# Reading a nanobody interface, mutation by mutation

The target is a VasI/EvfG family protein of the type VI secretion system from Dokdonella, possibly a single domain of it. The site is a surface formed mostly by beta strands and their neighbouring loops, and the binder is a nanobody of 119 residues.

Target sequence: MRFARCLPFALLTGLSVVSAKEPPNAPAPPKAATASTARGLVRMPAQARVGDTSLADAKIEFSCTTGKGGALQVAVILPAPESVAGFPLDAFEGPDGIGETKVLAKWSMLGPNAMDVASPISGWRGVDGDGFLLASSRRSNKESDLARLLRRWINDGGQQLWLTVDSPQGGAKLEVRAMPEGYRTRLGVALSQCFAVVHHR

Starting nanobody: QVQLQESGGGLVQAGGSLRLSCAASGIGDGVYIMAWYRQTPGKQRERIAIIFPVGNTYYVDSVKGRFTISRDDAKNTMYLQMNSLIPEDTAVYYCNLGHIDGTTRTSFWGRGTQVTVSS

In silico complex, binder last:
Amino acid sequence: MRFARCLPFALLTGLSVVSAKEPPNAPAPPKAATASTARGLVRMPAQARVGDTSLADAKIEFSCTTGKGGALQVAVILPAPESVAGFPLDAFEGPDGIGETKVLAKWSMLGPNAMDVASPISGWRGVDGDGFLLASSRRSNKESDLARLLRRWINDGGQQLWLTVDSPQGGAKLEVRAMPEGYRTRLGVALSQCFAVVHHR
Amino acid sequence: QVQLQESGGGLVQAGGSLRLSCAASGIGDGVYIMAWYRQTPGKQRERIAIIFPVGNTYYVDSVKGRFTISRDDAKNTMYLQMNSLIPEDTAVYYCNLGHIDGTTRTSFWGRGTQVTVSS
């Protein structure tokens, strides 16, 4: 991937303004959503389906760390793996999962300047009990397509965020949707350091 | 070439503790998911703990609350603190690194370290 030329977007302005507070009339977060207490991490509800089958209690998690080994990560957590019938989650499991070696996942944001990002995806069973985690990540110390997508979604009036995962066997896709309402400020605070690309000294 | 070396295994009585280490070399400035697996004879390797570069950790239920995974990126080293050990924890423990930034390479595995928990 050769996207080294994102310098013109100034990284010091308009983000993480500490005195800028959400207006008092902003809608409260949905009751089923629990905000993460860890800095640089936000977990929120998501809607997931395989074909016509809806999956209960799906969540999406956003995290950012900087420095050596730092990463931007977006993860979907699907509780009760048997509720994903017809989609072969086990094929994605582990460090050699099919999503690591084939590009079967796409992140999409709707709204102003809509864009898509094809991405590898890592799968891990046993998250939150019997749940299944699917995650895409990028290095946080350079510009990335996923960082650009998330910045637009959070900061530029984005609407829906989608993850679509193709089945390696064909057939119905896994589709996961998240809405930013009630979470924009928390997402901006948690992820802003992963949106900025500054020259190292 | 990425290389992984586990250490810290051994024999311990039930209820005891061990700390496993996995030192990585050859990873440069790469970013990796790190995990511990274990394997008993005749069974497939089973993942027991994961740590992402962002510091998030995940555990299978059988070890949750007893085991703690951590990483020290300055030393390129991952740890597994194992408390309240039971005989069912007896296994060969393997460390694993998986790429997170879009490589098509397979993951990297250590040689394993034996943990034996006596009753």

Every structure and outcome here comes from computer prediction, not experiment. Numbering runs sequentially along each chain, without an antibody scheme. Mutations always belong to the binder, and each trial is compared with the reference, the best design so far.

## Trial 1

Problem: F52 in CDR2 rests against target Q73, L133 and A135. What does adding a hydroxyl with F52Y do?

Solution: The modelled interaction gets much weaker, and no reliable pose emerges. This largely nonpolar patch may lack room or a partner for the hydroxyl.

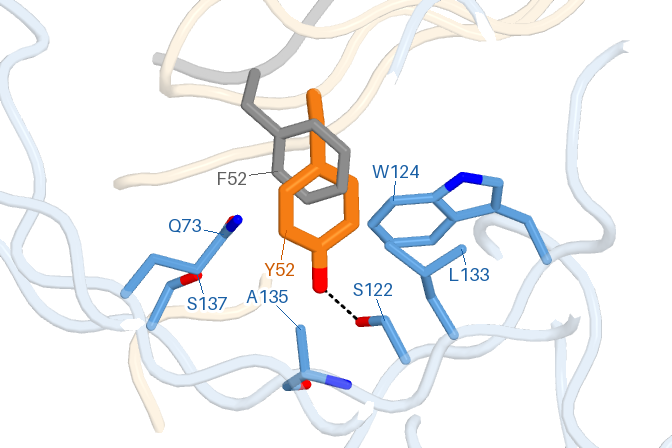
F52Y near target Q73, W124, L133 and A135, with the old side chain gray, the new one orange and target residues blue. These views use one predicted model apiece and draw its polar contacts as dashes; some don't hold up in repeat predictions, and the text doesn't count them.

## Trial 2

Problem: D29 in CDR1 forms a salt bridge with target R139, while F52 covers target Q73, L133 and A135. How do D29W and F52N fare together?

Solution: They greatly weaken the modelled interaction, leaving the placement uncertain. Losing either the charge or the aromatic packing could be responsible.

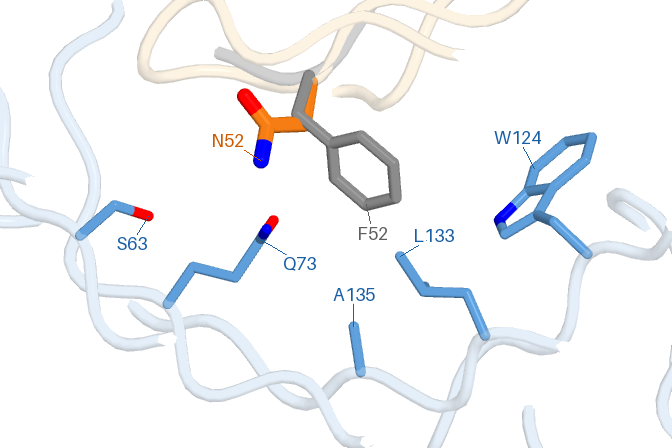
F52N laid onto the earlier pose, near target Q73, L133 and A135.

## Trial 3

Problem: In CDR3, D101 pairs with target R139, while T103 and T104 make no lasting contact. What follows from D101E, T103N and T104K?

Solution: The modelled interaction is about unchanged, so the reference stays. E101 keeps the salt bridge, N103 touches target P120 and hydrogen-bonds to R138, and K104 finds no steady partner. The pose shifts, costing D29 its bridge and V54 some packing, so gains and losses may cancel.

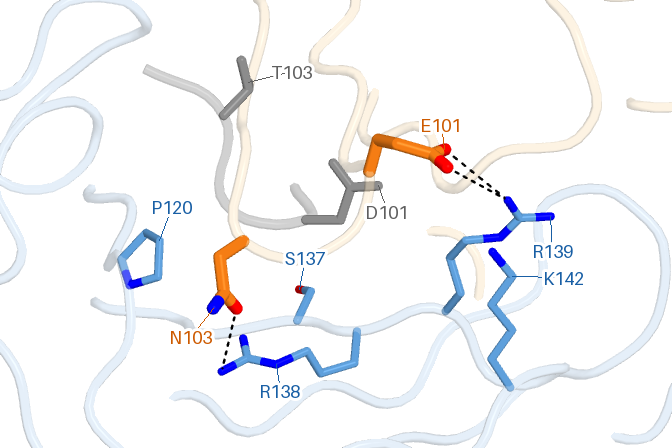
D101E and T103N near target P120, R138 and R139.

## Trial 4

Problem: D29 pairs with target R139. In CDR2, Y58 lies against target V127 and L133, and Y59 grazes target G126. What happens with D29R, Y58F and Y59D?

Solution: The modelled interaction becomes far weaker, with no dependable pose. Repulsion between R29 and target R139 is plausible, but either tyrosine mutation could also contribute.

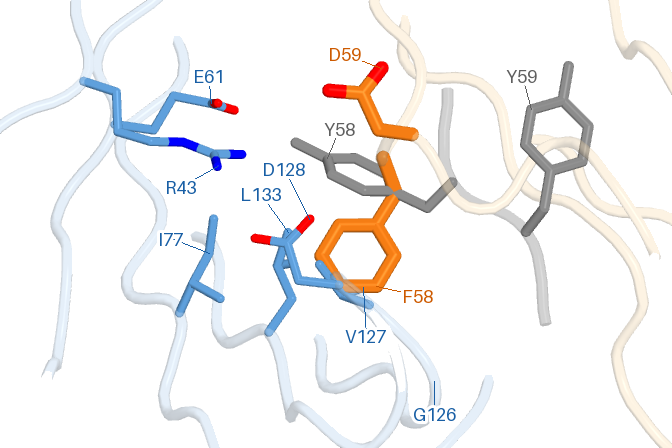
Y58F and Y59D laid onto the earlier pose, near target R43, G126, V127 and L133.

## Trial 5

Problem: D101 bridges to target R139, and S107 in CDR3 brushes target D96. What is the effect of D101G with S107D?

Solution: This pair weakens the modelled interaction and leaves the pose unsettled. It removes one acid from beside an arginine and puts another near an aspartate, and both could be costly.

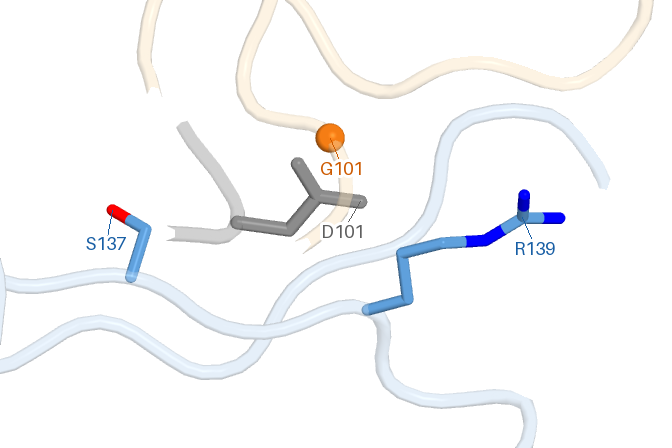
D101G near target S137 and R139.

## Trial 6

Problem: G98 in CDR3 has no steady contact with the target. What does G98V change?

Solution: The modelled interaction gets stronger, and G98V enters the reference. Valine packs against target P95, and as the pose shifts, V31 trades target G69 for A71 and R138. The added nonpolar surface probably helps, and valine may also stiffen the loop.

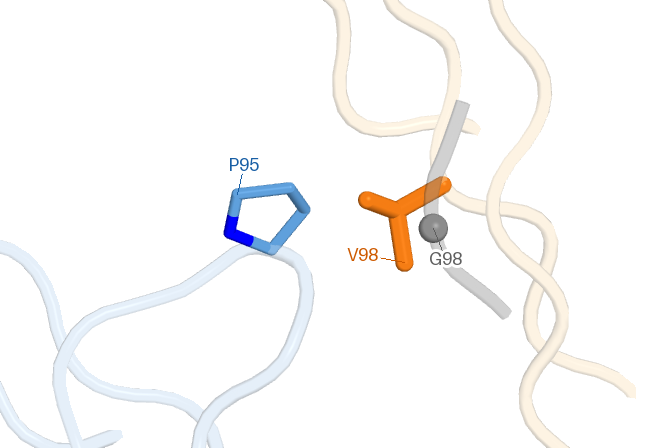
G98V beside target P95.

## Trial 7

Problem: In CDR2, I50 leans on target W124, and T57 has no regular partner. Where do I50V and T57I lead?

Solution: They give a weaker modelled interaction. V50 still meets W124, I57 gains no steady contact, and V31 loses target R138. The smaller valine may cover the tryptophan less well, though neither mutation is tested alone.

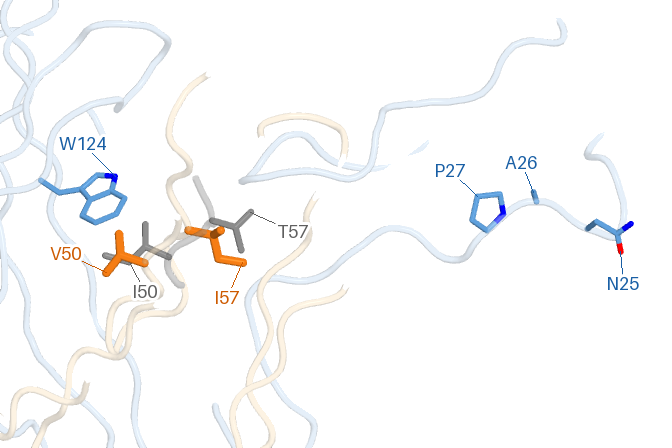
I50V and T57I with target W124, N25, A26 and P27.

## Trial 8

Problem: D29 and D101 both form salt bridges with target R139. What comes of D29F with D101N?

Solution: The modelled interaction weakens sharply, and no trustworthy pose is found. Neither replacement is charged, which likely leaves R139 without a counterion from the binder.

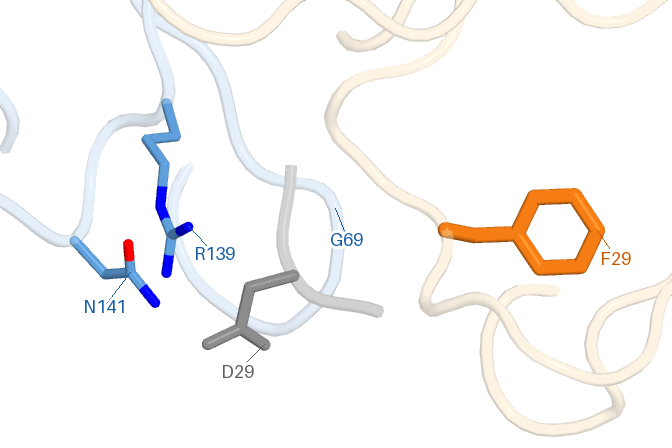
D29F laid onto the earlier pose, near target G69, R139 and N141.

## Trial 9

Problem: N56 in CDR2 hydrogen-bonds to target E61, N96 in CDR3 touches target P95, and S107 skims target P95 and D96. How does the design respond to N56Q, N96K and S107D?

Solution: Its modelled interaction is much weaker and its placement unclear. S107D also appeared in trial 5, hinting that an acid near target D96 is unwelcome, but it is never isolated.

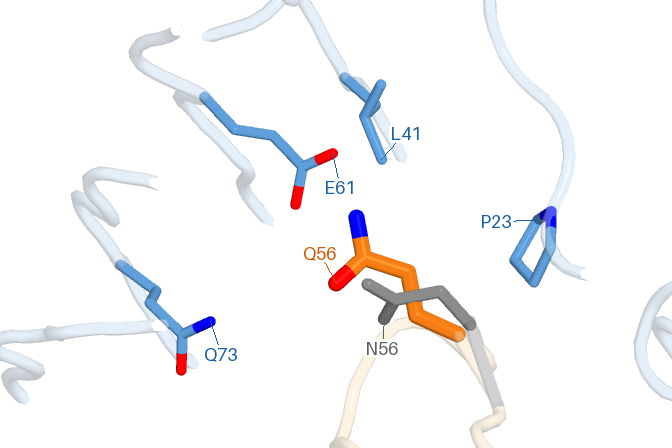
N56Q laid onto the earlier pose, near target L41, E61 and Q73.

## Trial 10

Problem: G102 in CDR3 only just reaches target R138. What does G102R do?

Solution: It weakens the modelled interaction. The arginine finds no stable partner, and the pose shifts, pulling V31 off target A71 and R138. That rearrangement may account for the loss.

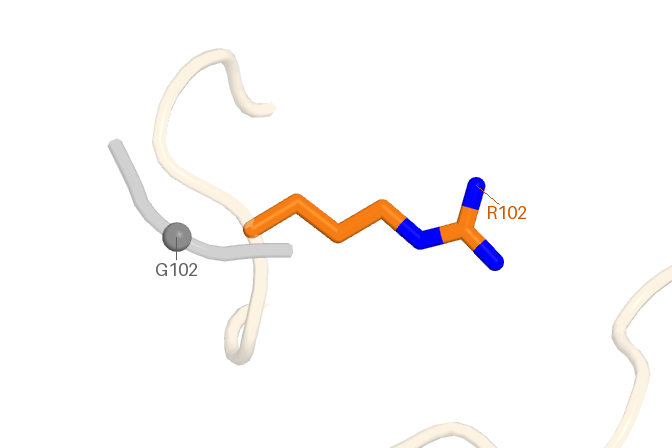
G102R, with the old binder laid onto the new pose and no target residue close enough to draw.

## Trial 11

Problem: D101 is paired with target R139. What happens with D101A alone?

Solution: A far weaker modelled interaction results. Alanine makes no steady contact, and no other loss is seen, which points to this salt bridge as an anchor.

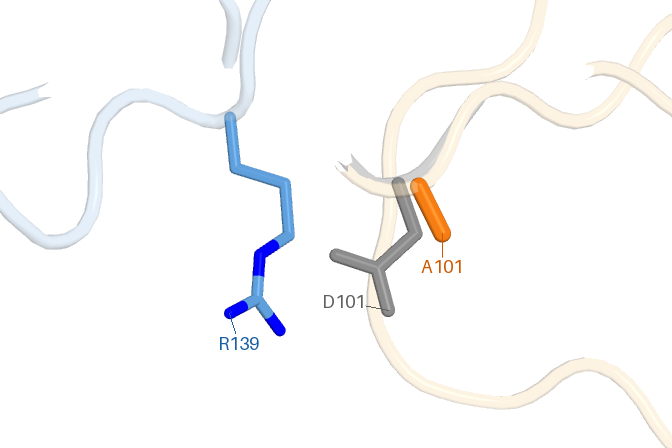
D101A beside target R139.

## Trial 12

Problem: P53 in CDR2 sits against target A71. How does P53S fare?

Solution: The modelled interaction gets much weaker. Serine merely grazes target T65, G69 and A71, and D29 loses its salt bridge, although binder N76 gains a hydrogen bond to target K68. Proline probably supplies both a snug fit and a defined loop shape.

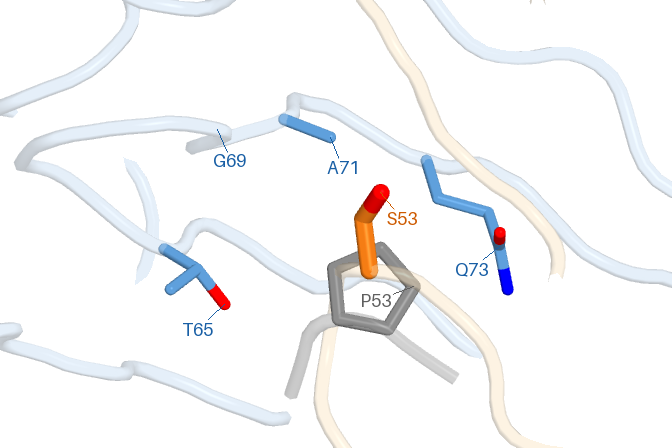
P53S near target T65, G69 and A71.

## Trial 13

Problem: D101 still bridges to target R139. What does the longer acid of D101E do by itself?

Solution: The modelled interaction comes out weaker. The bridge survives, but D29 loses packing against target R139, and V31 against R138. Aspartate's reach seems to suit this reference better. In trial 3, the accompanying mutations or the different background may have hidden the cost.

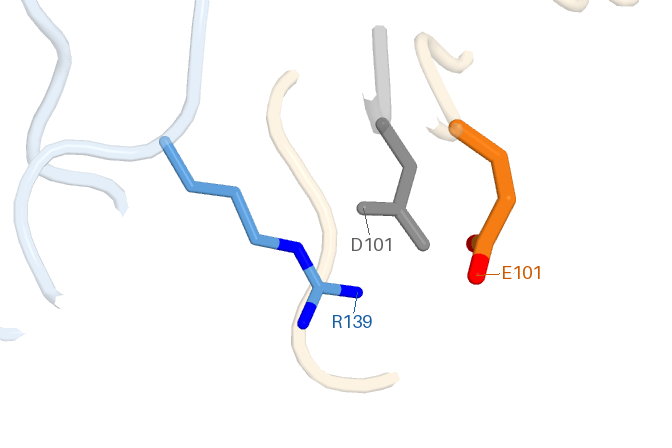
D101E beside target R139.

## Trial 14

Problem: N96 touches target P95, and G102 brushes target R138. R105 in CDR3 contacts target P120, hydrogen-bonds to S122 and forms a salt bridge with E100, but lies near the like charge of R138. What do N96T, G102R and R105M do together?

Solution: They strengthen the modelled interaction, and all join the reference. T96 keeps P95, R102 skims target S137 and R138, and M105 packs against target E100, P120, I121 and S122. In the shifted pose, V98 reaches target W124 and D29 loses its bridge.

Methionine may relieve repulsion while adding packing. Since G102R alone was unfavorable, its companions are the likelier source of the gain.

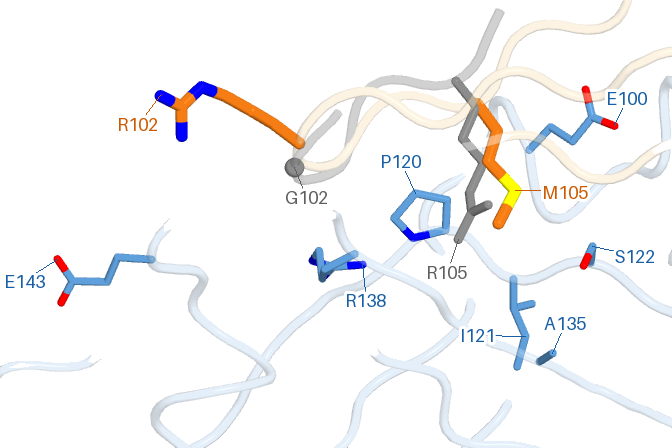
R105M and G102R near target E100, P120, I121, S122 and R138.

## Trial 15

Problem: V31 in CDR1 meets target A71 and R139, T96 meets target P95, and M105 spans target E100 and P120 to S122. What follows from V31F, T96N and M105L?

Solution: The modelled interaction gets weaker. F31 adds target S137 and R138, and N96 holds P95, but L105 keeps only E100. The pose moves, and A35 and V98 leave target W124. This lost packing may outweigh the gains, including the restored D29 bridge.

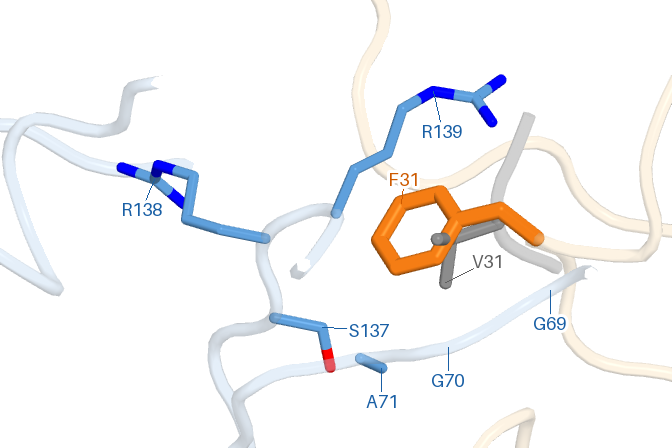
V31F near target A71, S137, R138 and R139.

## Trial 16

Problem: V31 contacts target A71 and R139, while G55 in CDR2 lightly touches target P29 and P30. What is the result of V31S with G55H?

Solution: The modelled interaction grows stronger, and both mutations are carried forward. S31 hydrogen-bonds to the backbone of target G69, and H55 lies against target R39. With a shift in pose, V54 also reaches R39, N56 meets target L41, and Y58 hydrogen-bonds to target R43, while V54 and V98 give up some earlier packing. Either mutation, or both, could drive the gain.

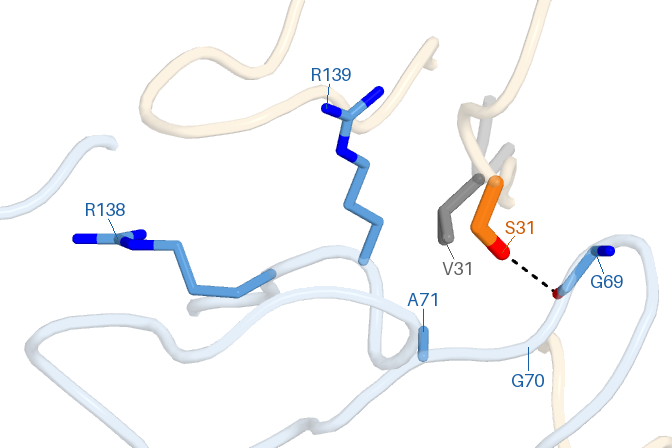
V31S near target G69, A71 and R139.

## Trial 17

Problem: S31 bonds to the backbone of target G69. Y58 hydrogen-bonds to target R43 and E61 and covers V127 and L133. What do S31D and Y58Q bring?

Solution: They leave the modelled interaction far weaker, without a credible pose. Aspartate may suit a backbone contact poorly, and glutamine lacks tyrosine's ring, but their effects cannot be separated.

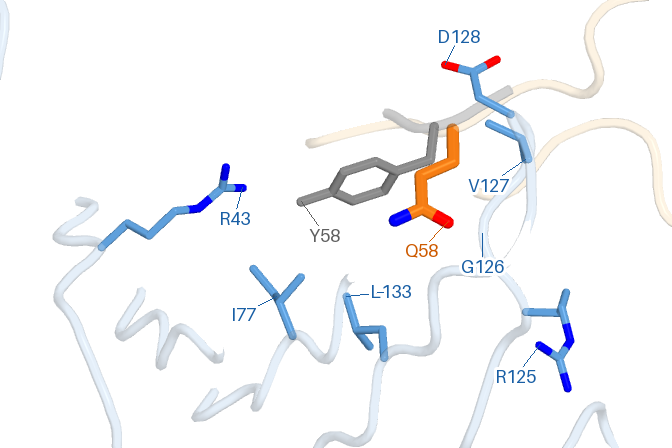
Y58Q near target R43, V127 and L133.

## What this target wants from a binder

The best design is that of trial 16, carrying V31S, G55H, N96T, G98V, G102R and R105M. Its interface is confidently modelled, and its predicted interaction is far stronger than the starting nanobody's.

Final nanobody: QVQLQESGGGLVQAGGSLRLSCAASGIGDGSYIMAWYRQTPGKQRERIAIIFPVHNTYYVDSVKGRFTISRDDAKNTMYLQMNSLIPEDTAVYYCTLVHIDRTTMTSFWGRGTQVTVSS

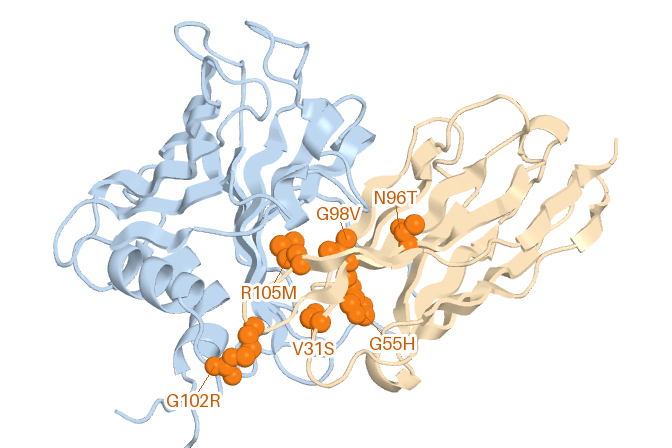
The final complex, with the target pale blue, the binder pale orange and side chains that differ from the start as orange spheres.

The predictions favor a nonpolar centre, with binder I33, A35, I50, F52 and V98 around target W124, P53 against target A71, and Y37, T96 and W109 against target P95. They also favor a short acid at binder position 101 facing target R139, whereas D29's bridge proves dispensable. Single mutations most directly support F52, P53, V98 and D101.

Evidence from combined mutations favors a flexible, uncharged M105 near target P120, a small hydrogen-bonding S31 at target G69, and H55 beside target R39. It also supports keeping N56 and Y58 by target E61 and R43.

The predictions argue against adding a hydroxyl at binder position 52, swapping proline 53 for serine, and neutralizing or lengthening D101. More tentatively, they disfavor an acid at 107 near target D96, and extra positive charge at 102 on its own.